# Reshaping a minibinder against a bacterial DUF721 protein

The target is a bacterial DUF721 domain-containing protein.

Target sequence: MKKLSNVLLELPLRRFFILPIAWNKIVGKEVARFAHVTYYKDGVLYIGVPAAVWANELSTHSPKIIEEMSKETGIPITEIRFRVYPFYIREEKELNLDELTEEDKKYIDSIVANVKYERIRESLFKIIGYHILRTRHGI

Starting binder: MTKEERKEETVRSALRIAIAAHAIHQGRDVDEFLKGFDSDPEEFLEEHFNELEEIFEDLGEDLLAFLDQ

Predicted starting complex, target first:
């Protein structure tokens, strides 16, 4: 009776991305836009929210969320704590990867060249591309 | 080296690249920042979890898909 989660505990880096992914799946994308995993320690899952009203609303669902998160991840979760993170409304300009020059693309390709798995390489390309554009726009 | 060890190494390398890009954007000393990751990846990721959340969201599904092959 080994859950997939027991395998995840044997690959310790995996837990850092399985928790946010499971959270998004369980609470749905509307909630996940405003409430996200910030920390986990000793059975306590910490969720950042923009204001106390979110914490109050989500806390009424905590027992169900705990049950579903524990099943999905196999990580022992006994409590969810909500933190009001510095609430800020950012109006980010939409960044378009088409702004990358051919030199930019060659540079990024050289950085990710050794990543053999195409899905990971493509995601890294986008991540690096957006960072380049953010730096150019001063953001 | 086992298949699982190679997979973990691939995951660590991908995270390292993404963390480096983050550090460059923040104007940090990339080599100094990455020393923490290279020395103790779990402790580093725990310490910087909130700061690196975007990386986990952007890359996590692809990393999990790779690990499950």

No experiments were used here: all structures and binding effects are computational predictions.

## 1. Positions 12, 22 and 62

The variant with glutamate in place of binder Arg12 and Asp62, and aspartate in place of His22, is predicted to lose affinity. Glu12 reaches target Leu4, and position 22 stays marginal. Glu62 still touches target Arg119 but loses their salt bridge and the contacts with target Ile120 and Ser123. No single change can be blamed.

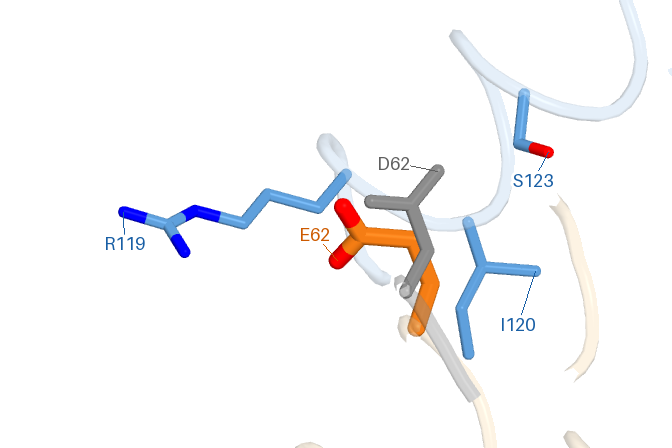
Glutamate in place of Asp62 near target Arg119 and Ser123, with the old side chain gray, the new orange and the target blue. In every panel, a dashed line is a polar contact in that particular model; a bond that most other predictions lack is treated as absent in the text.

## 2. Position 25

Compared with the starting design, the binder carrying arginine in place of His25 shows a predicted loss of affinity. It trades a hydrogen bond to target Thr135 for one to the backbone of target Ile139, and its positive charge probably repels nearby target Arg134.

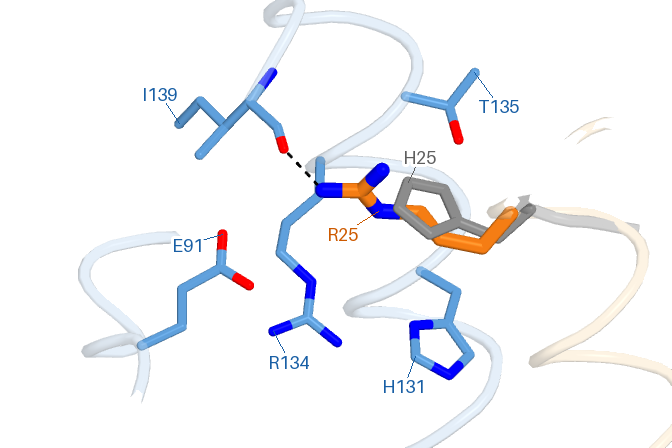
Arginine in place of His25 near target Arg134, Thr135 and Ile139.

## 3. Positions 11, 45 and 56

By the model's reckoning, asparagine in place of Val11, arginine in place of Leu45 and glutamine in place of Phe56 make a far weaker binder, with no reliable placement on the target. The original residues cover target Phe16 and Phe17, rings that polar replacements probably suit poorly.

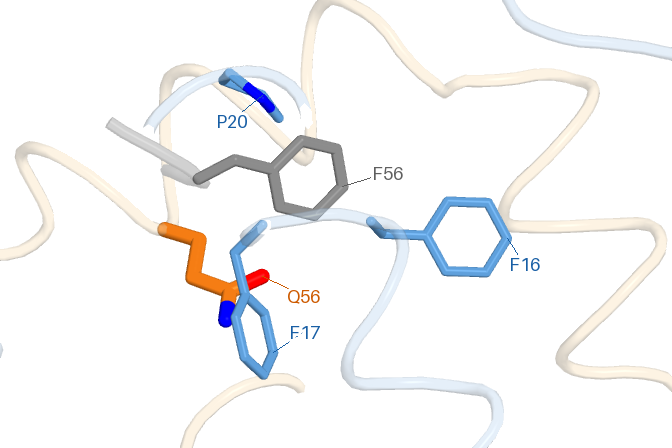
Glutamine in place of Phe56, overlaid on the earlier pose, near target Phe16 and Phe17.

## 4. Positions 8, 64 and 68

The variant with aspartate in place of Glu8, phenylalanine in place of Leu64 and tyrosine in place of Asp68 is expected to lose affinity. All three find new contacts near the target's amino terminus. These apparently do not offset the losses, including position 64's contact with target Ile21 and Asp68's salt bridge to target Arg14.

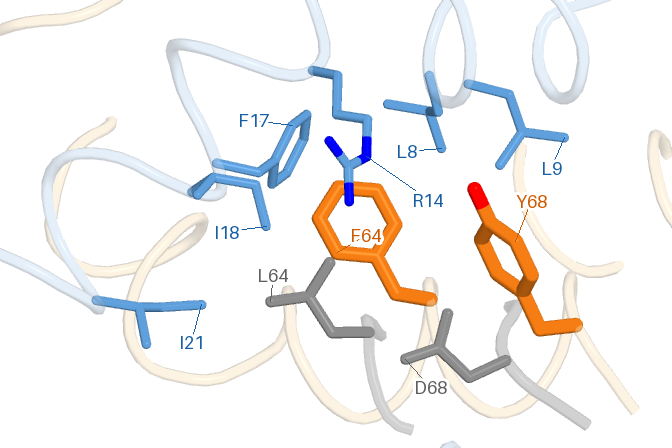
Phenylalanine in place of Leu64 and tyrosine in place of Asp68 near target Leu8, Leu9 and Arg14.

## 5. Position 42

Against the best design so far, proline in place of Glu42 brings a computed loss of affinity. Both residues rest on target Pro12, so the contacts offer no clear explanation.

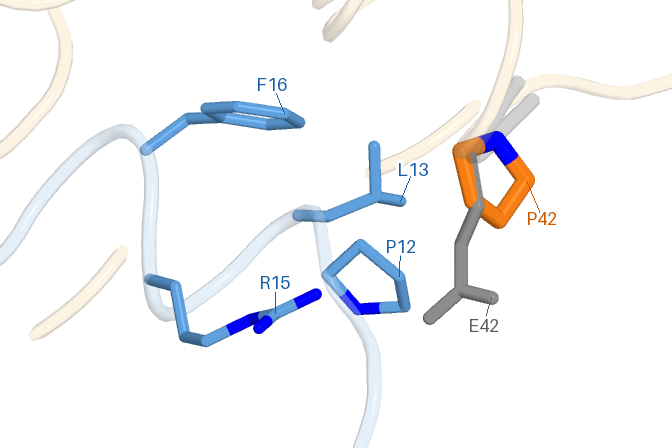
Proline in place of Glu42 near target Pro12 and Arg15.

## 6. Position 49

The model rates the variant with threonine in place of Phe49 a far weaker binder and cannot place it reliably. Phenylalanine spans target Phe16, Pro20, Val37 and Thr38. Threonine is probably too small and polar to fill this site.

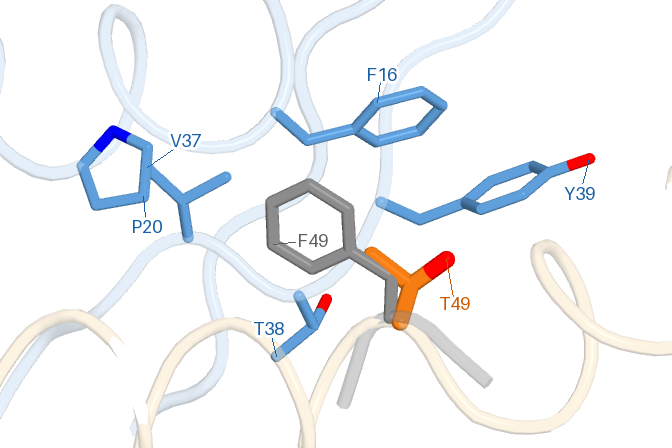
Threonine in place of Phe49, overlaid on the earlier pose, near target Phe16, Pro20 and Val37.

## 7. Positions 53, 59 and 61

With aspartate in place of Glu53, serine in place of Leu59 and glutamine in place of Glu61, predicted affinity falls sharply and the binding mode becomes uncertain. The glutamates originally meet target His36 and Ile21, while Leu59 covers target Leu124 and Ile127. Losing that hydrophobic cover is a plausible cause, though it is not isolated.

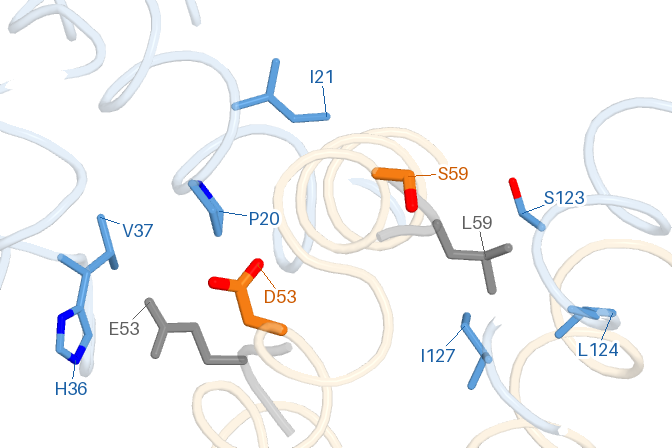
Serine in place of Leu59 and aspartate in place of Glu53, overlaid on the earlier pose, near target His36, Leu124 and Ile127.

## 8. Positions 42, 49 and 54

The binder carrying arginine in place of Glu42, methionine in place of Phe49 and alanine in place of Glu54 shows a large predicted loss of affinity, and no dependable complex emerges. Removing the ring at 49 is again suspect, but alanine also cannot keep Glu54's salt bridge to target Arg134.

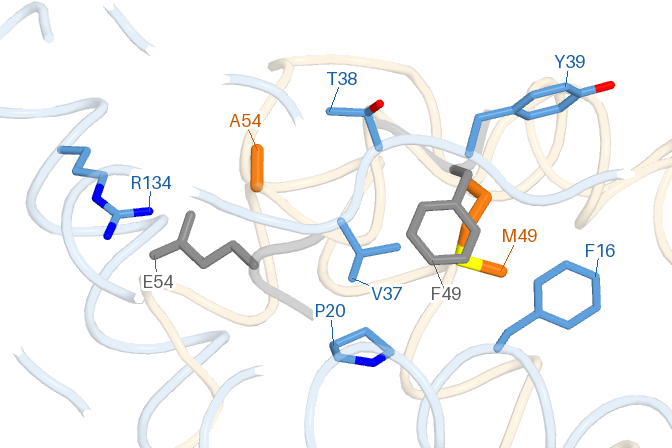
Methionine in place of Phe49 and alanine in place of Glu54, overlaid on the earlier pose, near target Phe16 and Arg134.

## 9. Position 67

By the model's reckoning, glycine in place of Leu67 gives a far weaker binder of uncertain position. Leucine lies against target Arg14 and Phe17. Glycine offers no side chain for this and may also loosen the binder's helix.

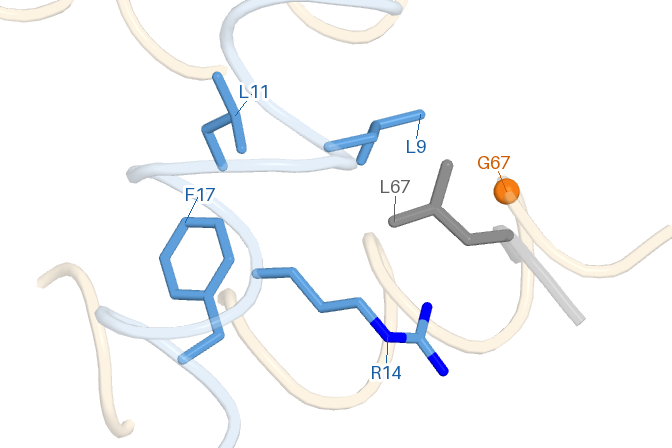
Glycine in place of Leu67 near target Arg14 and Phe17.

## 10. Positions 45, 53 and 56

The variant with valine in place of Leu45, aspartate in place of Glu53 and isoleucine in place of Phe56 is predicted to lose much of its affinity, with no settled arrangement. The smaller hydrophobic residues may cover target Phe16 and Phe17 poorly, and aspartate may fall short of target His36.

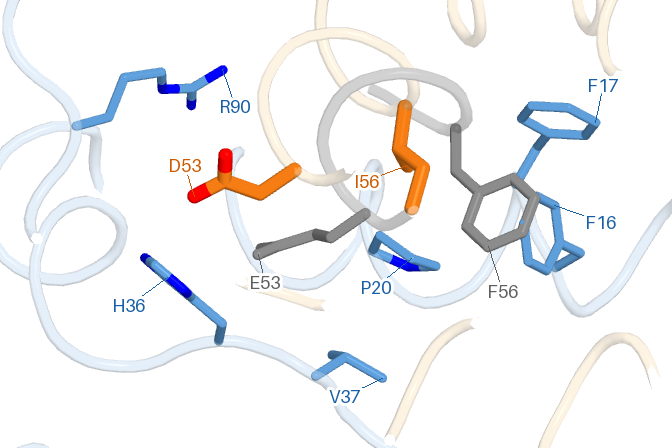
Isoleucine in place of Phe56 and aspartate in place of Glu53 near target Phe16, Phe17 and His36.

## 11. Positions 4, 21 and 46

Relative to the best design so far, valine in place of Glu4, tyrosine in place of Ala21 and leucine in place of Glu46 lower the computed affinity. Val4 only grazes the target, while Tyr21 adds packing and a hydrogen bond to target Tyr107. Losing Glu46's salt bridge to target Arg15 and binder His25's bond to target Thr135 may outweigh these gains.

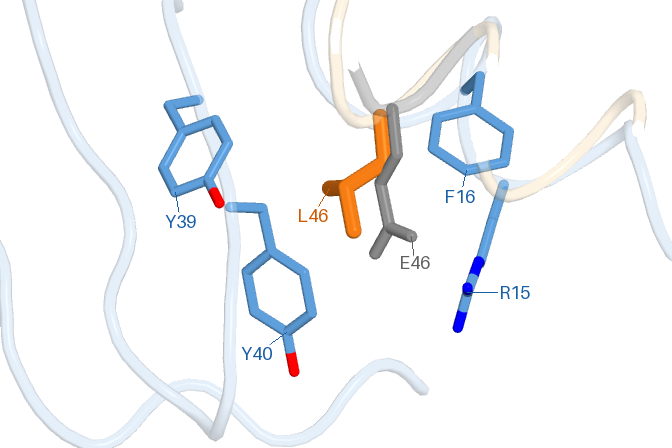
Leucine in place of Glu46 near target Arg15, Phe16 and Tyr39.

## 12. Positions 45, 61 and 67

The model judges the variant with valine in place of both Leu45 and Leu67, and glutamine in place of Glu61, far weaker and finds no convincing fit. The shorter valines may fail to reach target Phe16, Arg14 and Phe17, although the change beside target Ile21 could also matter.

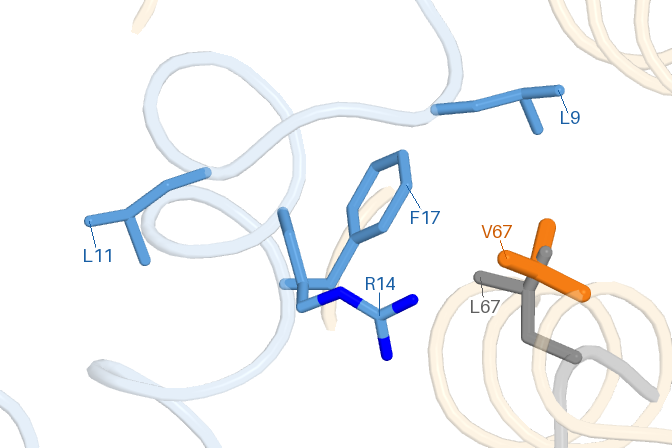
Valine in place of Leu67 near target Arg14 and Phe17.

## 13. Position 53

The variant with arginine in place of Glu53 is predicted to gain affinity and replaces the starting design as the best so far. Like glutamate, arginine touches and hydrogen-bonds to target His36. The benefit may be indirect, since binder Glu54 now pairs with target Arg90.

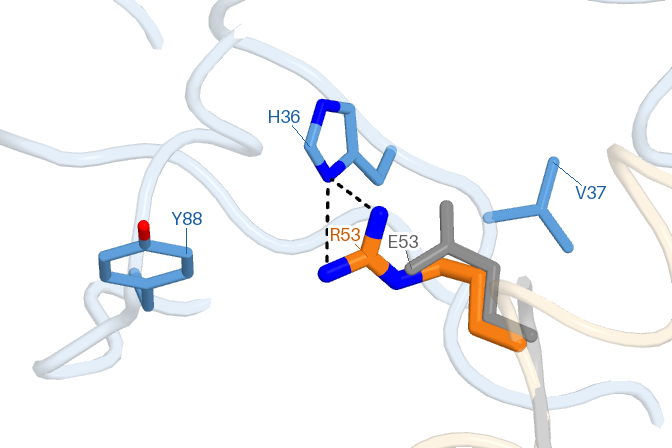
Arginine in place of Glu53 near target His36 and Val37.

## 14. Positions 2, 49 and 54

Compared with the Arg53 design, the binder carrying valine in place of both Thr2 and Glu54, and tryptophan in place of Phe49, shows little change in predicted affinity and is set aside. Tryptophan keeps most of phenylalanine's contacts, exchanging target Pro20 for Leu19 and Tyr40, which suggests another large ring fits. Neither valine engages the target, and position 54 loses its salt bridge.

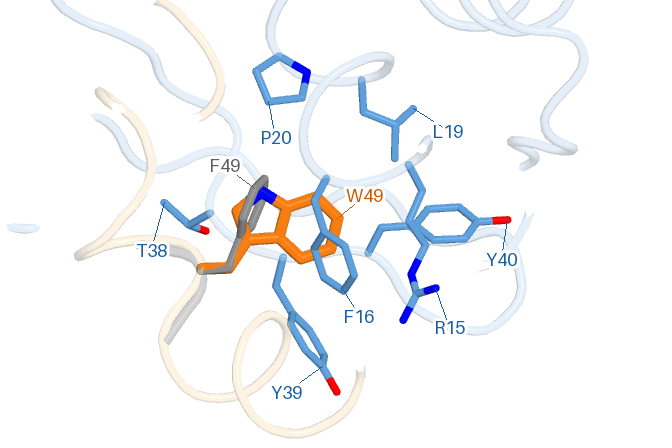
Tryptophan in place of Phe49 near target Phe16, Leu19 and Tyr40.

## 15. Position 14

By the model's reckoning, glutamine in place of Ala14 makes a far weaker binder. Alanine only brushes target Ile120 and Leu124, whereas glutamine presses against target Val115 and Ile120. A larger, polar group probably fits badly in this hydrophobic space.

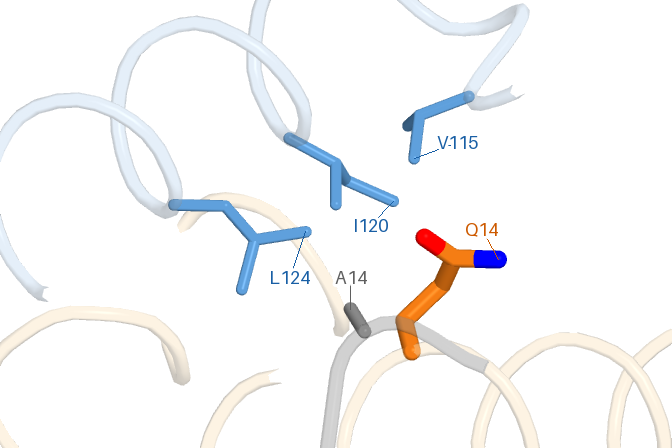
Glutamine in place of Ala14 near target Val115, Ile120 and Leu124.

## 16. Position 62

The variant with glutamate in place of Asp62 is expected to keep about the same affinity and is not adopted. It loses contact with target Ile120 and Ser123 but, unlike variant 1, retains the salt bridge to target Arg119. The charge pairing may be what matters most.

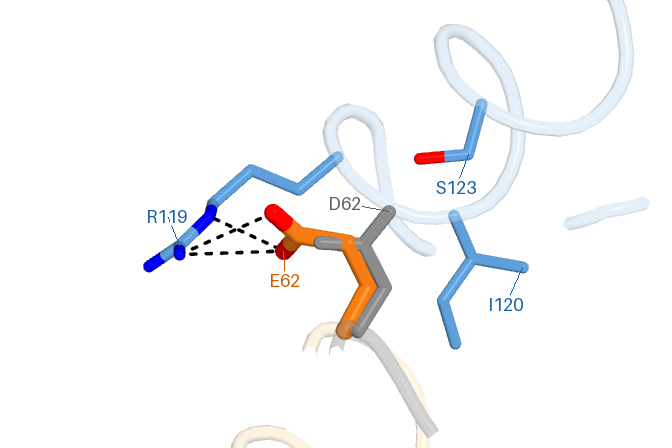
Glutamate in place of Asp62 near target Arg119, Ile120 and Ser123.

## 17. Positions 4, 53 and 54

Against the best design so far, asparagine in place of Glu4, lysine in place of Arg53 and glutamine in place of Glu54 leave computed affinity about level and are not kept. Asn4 hydrogen-bonds to target Glu10, and binder Glu8 gains contacts nearby. These may balance the lost hydrogen bond to target His36 and salt bridges to target Arg90.

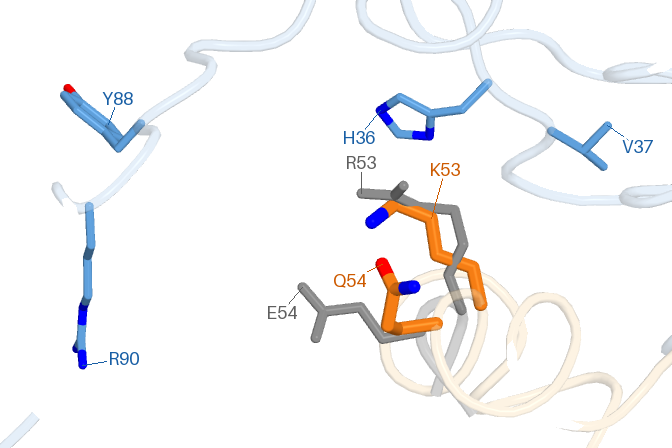
Lysine in place of Arg53 and glutamine in place of Glu54 near target His36 and Arg90.

## 18. Position 54

The model rates the variant with proline in place of Glu54 a stronger binder, and the change is carried forward. Proline gives up the salt bridge to target Arg90 and makes no lasting contact. However, binder Arg53 now reaches target Pro20 and the Val37 backbone, and binder Glu57 hydrogen-bonds to target Asn24. Proline may reshape the helix to its neighbours' advantage.

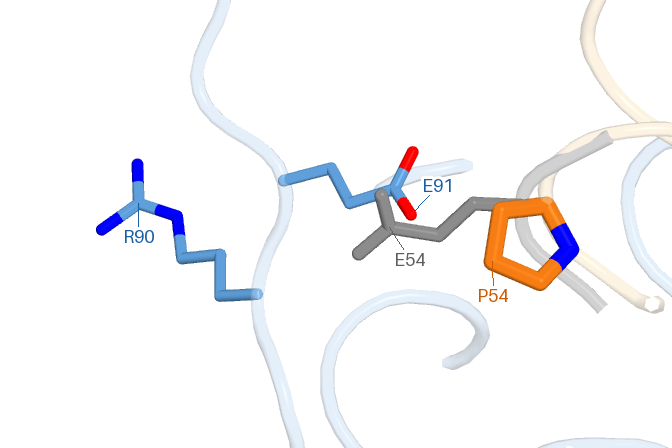
Proline in place of Glu54 near target Arg90 and Glu91.

## 19. Positions 13, 58 and 63

The variant with glutamine in place of Ser13, glutamate in place of Asp58 and alanine in place of Leu63 is predicted to gain affinity and is kept. Gln13 has no stable partner, Glu58 stays on target Ile127, and Ala63 keeps target Phe17 but leaves Ile120. Binder Glu8 gains contacts with target Leu11, Pro12 and Leu13, while some packing elsewhere disappears. The contacts do not single out a cause.

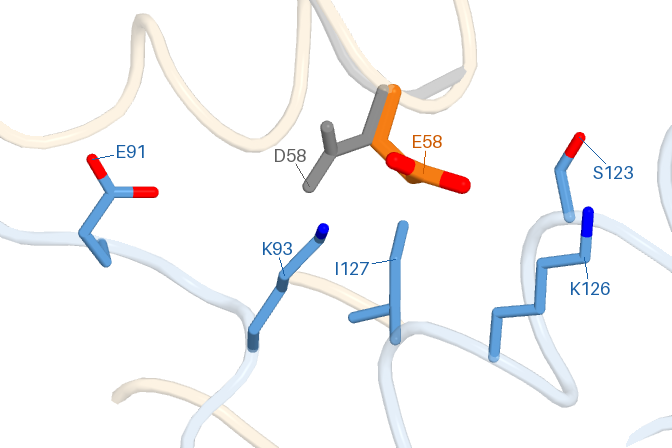
Glutamate in place of Asp58 near target Lys126 and Ile127.

## What this target wants from a binder

The best design overall carries Gln13, Arg53, Pro54, Glu58 and Ala63. It is predicted to bind far better than the start, through a confidently modelled interface.

Final binder: MTKEERKEETVRQALRIAIAAHAIHQGRDVDEFLKGFDSDPEEFLEEHFNELRPIFEELGEDALAFLDQ

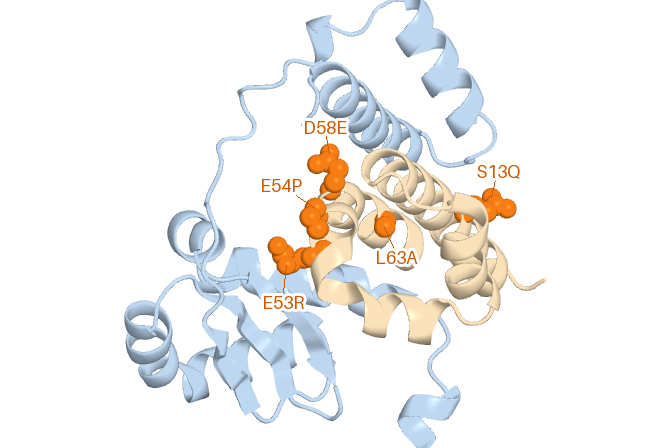
The final complex, with the target pale blue, the binder pale orange and the changed side chains as orange spheres.

The predictions favor hydrophobic cover over target Phe16 and Phe17. Single changes support a large residue at binder position 49, apparently best aromatic, and keeping Leu67, which ends up against target Leu11 and Arg14. Combined changes suggest keeping binder Val11, Leu45 and Phe56, along with Leu59 against target Leu124 and Ile127.

Around this core, they favor binder His25, Glu42, Arg53 and Pro54. Acidic residues at 46, 62 and 68 appear to suit target Arg15, Arg119 and Arg14, respectively.

They disfavor shrinking the main hydrophobic anchors or making them polar, putting a bulky polar residue at binder position 14, and bringing positive charge close to target Arg134. Extra contacts alone do not ensure better predicted binding.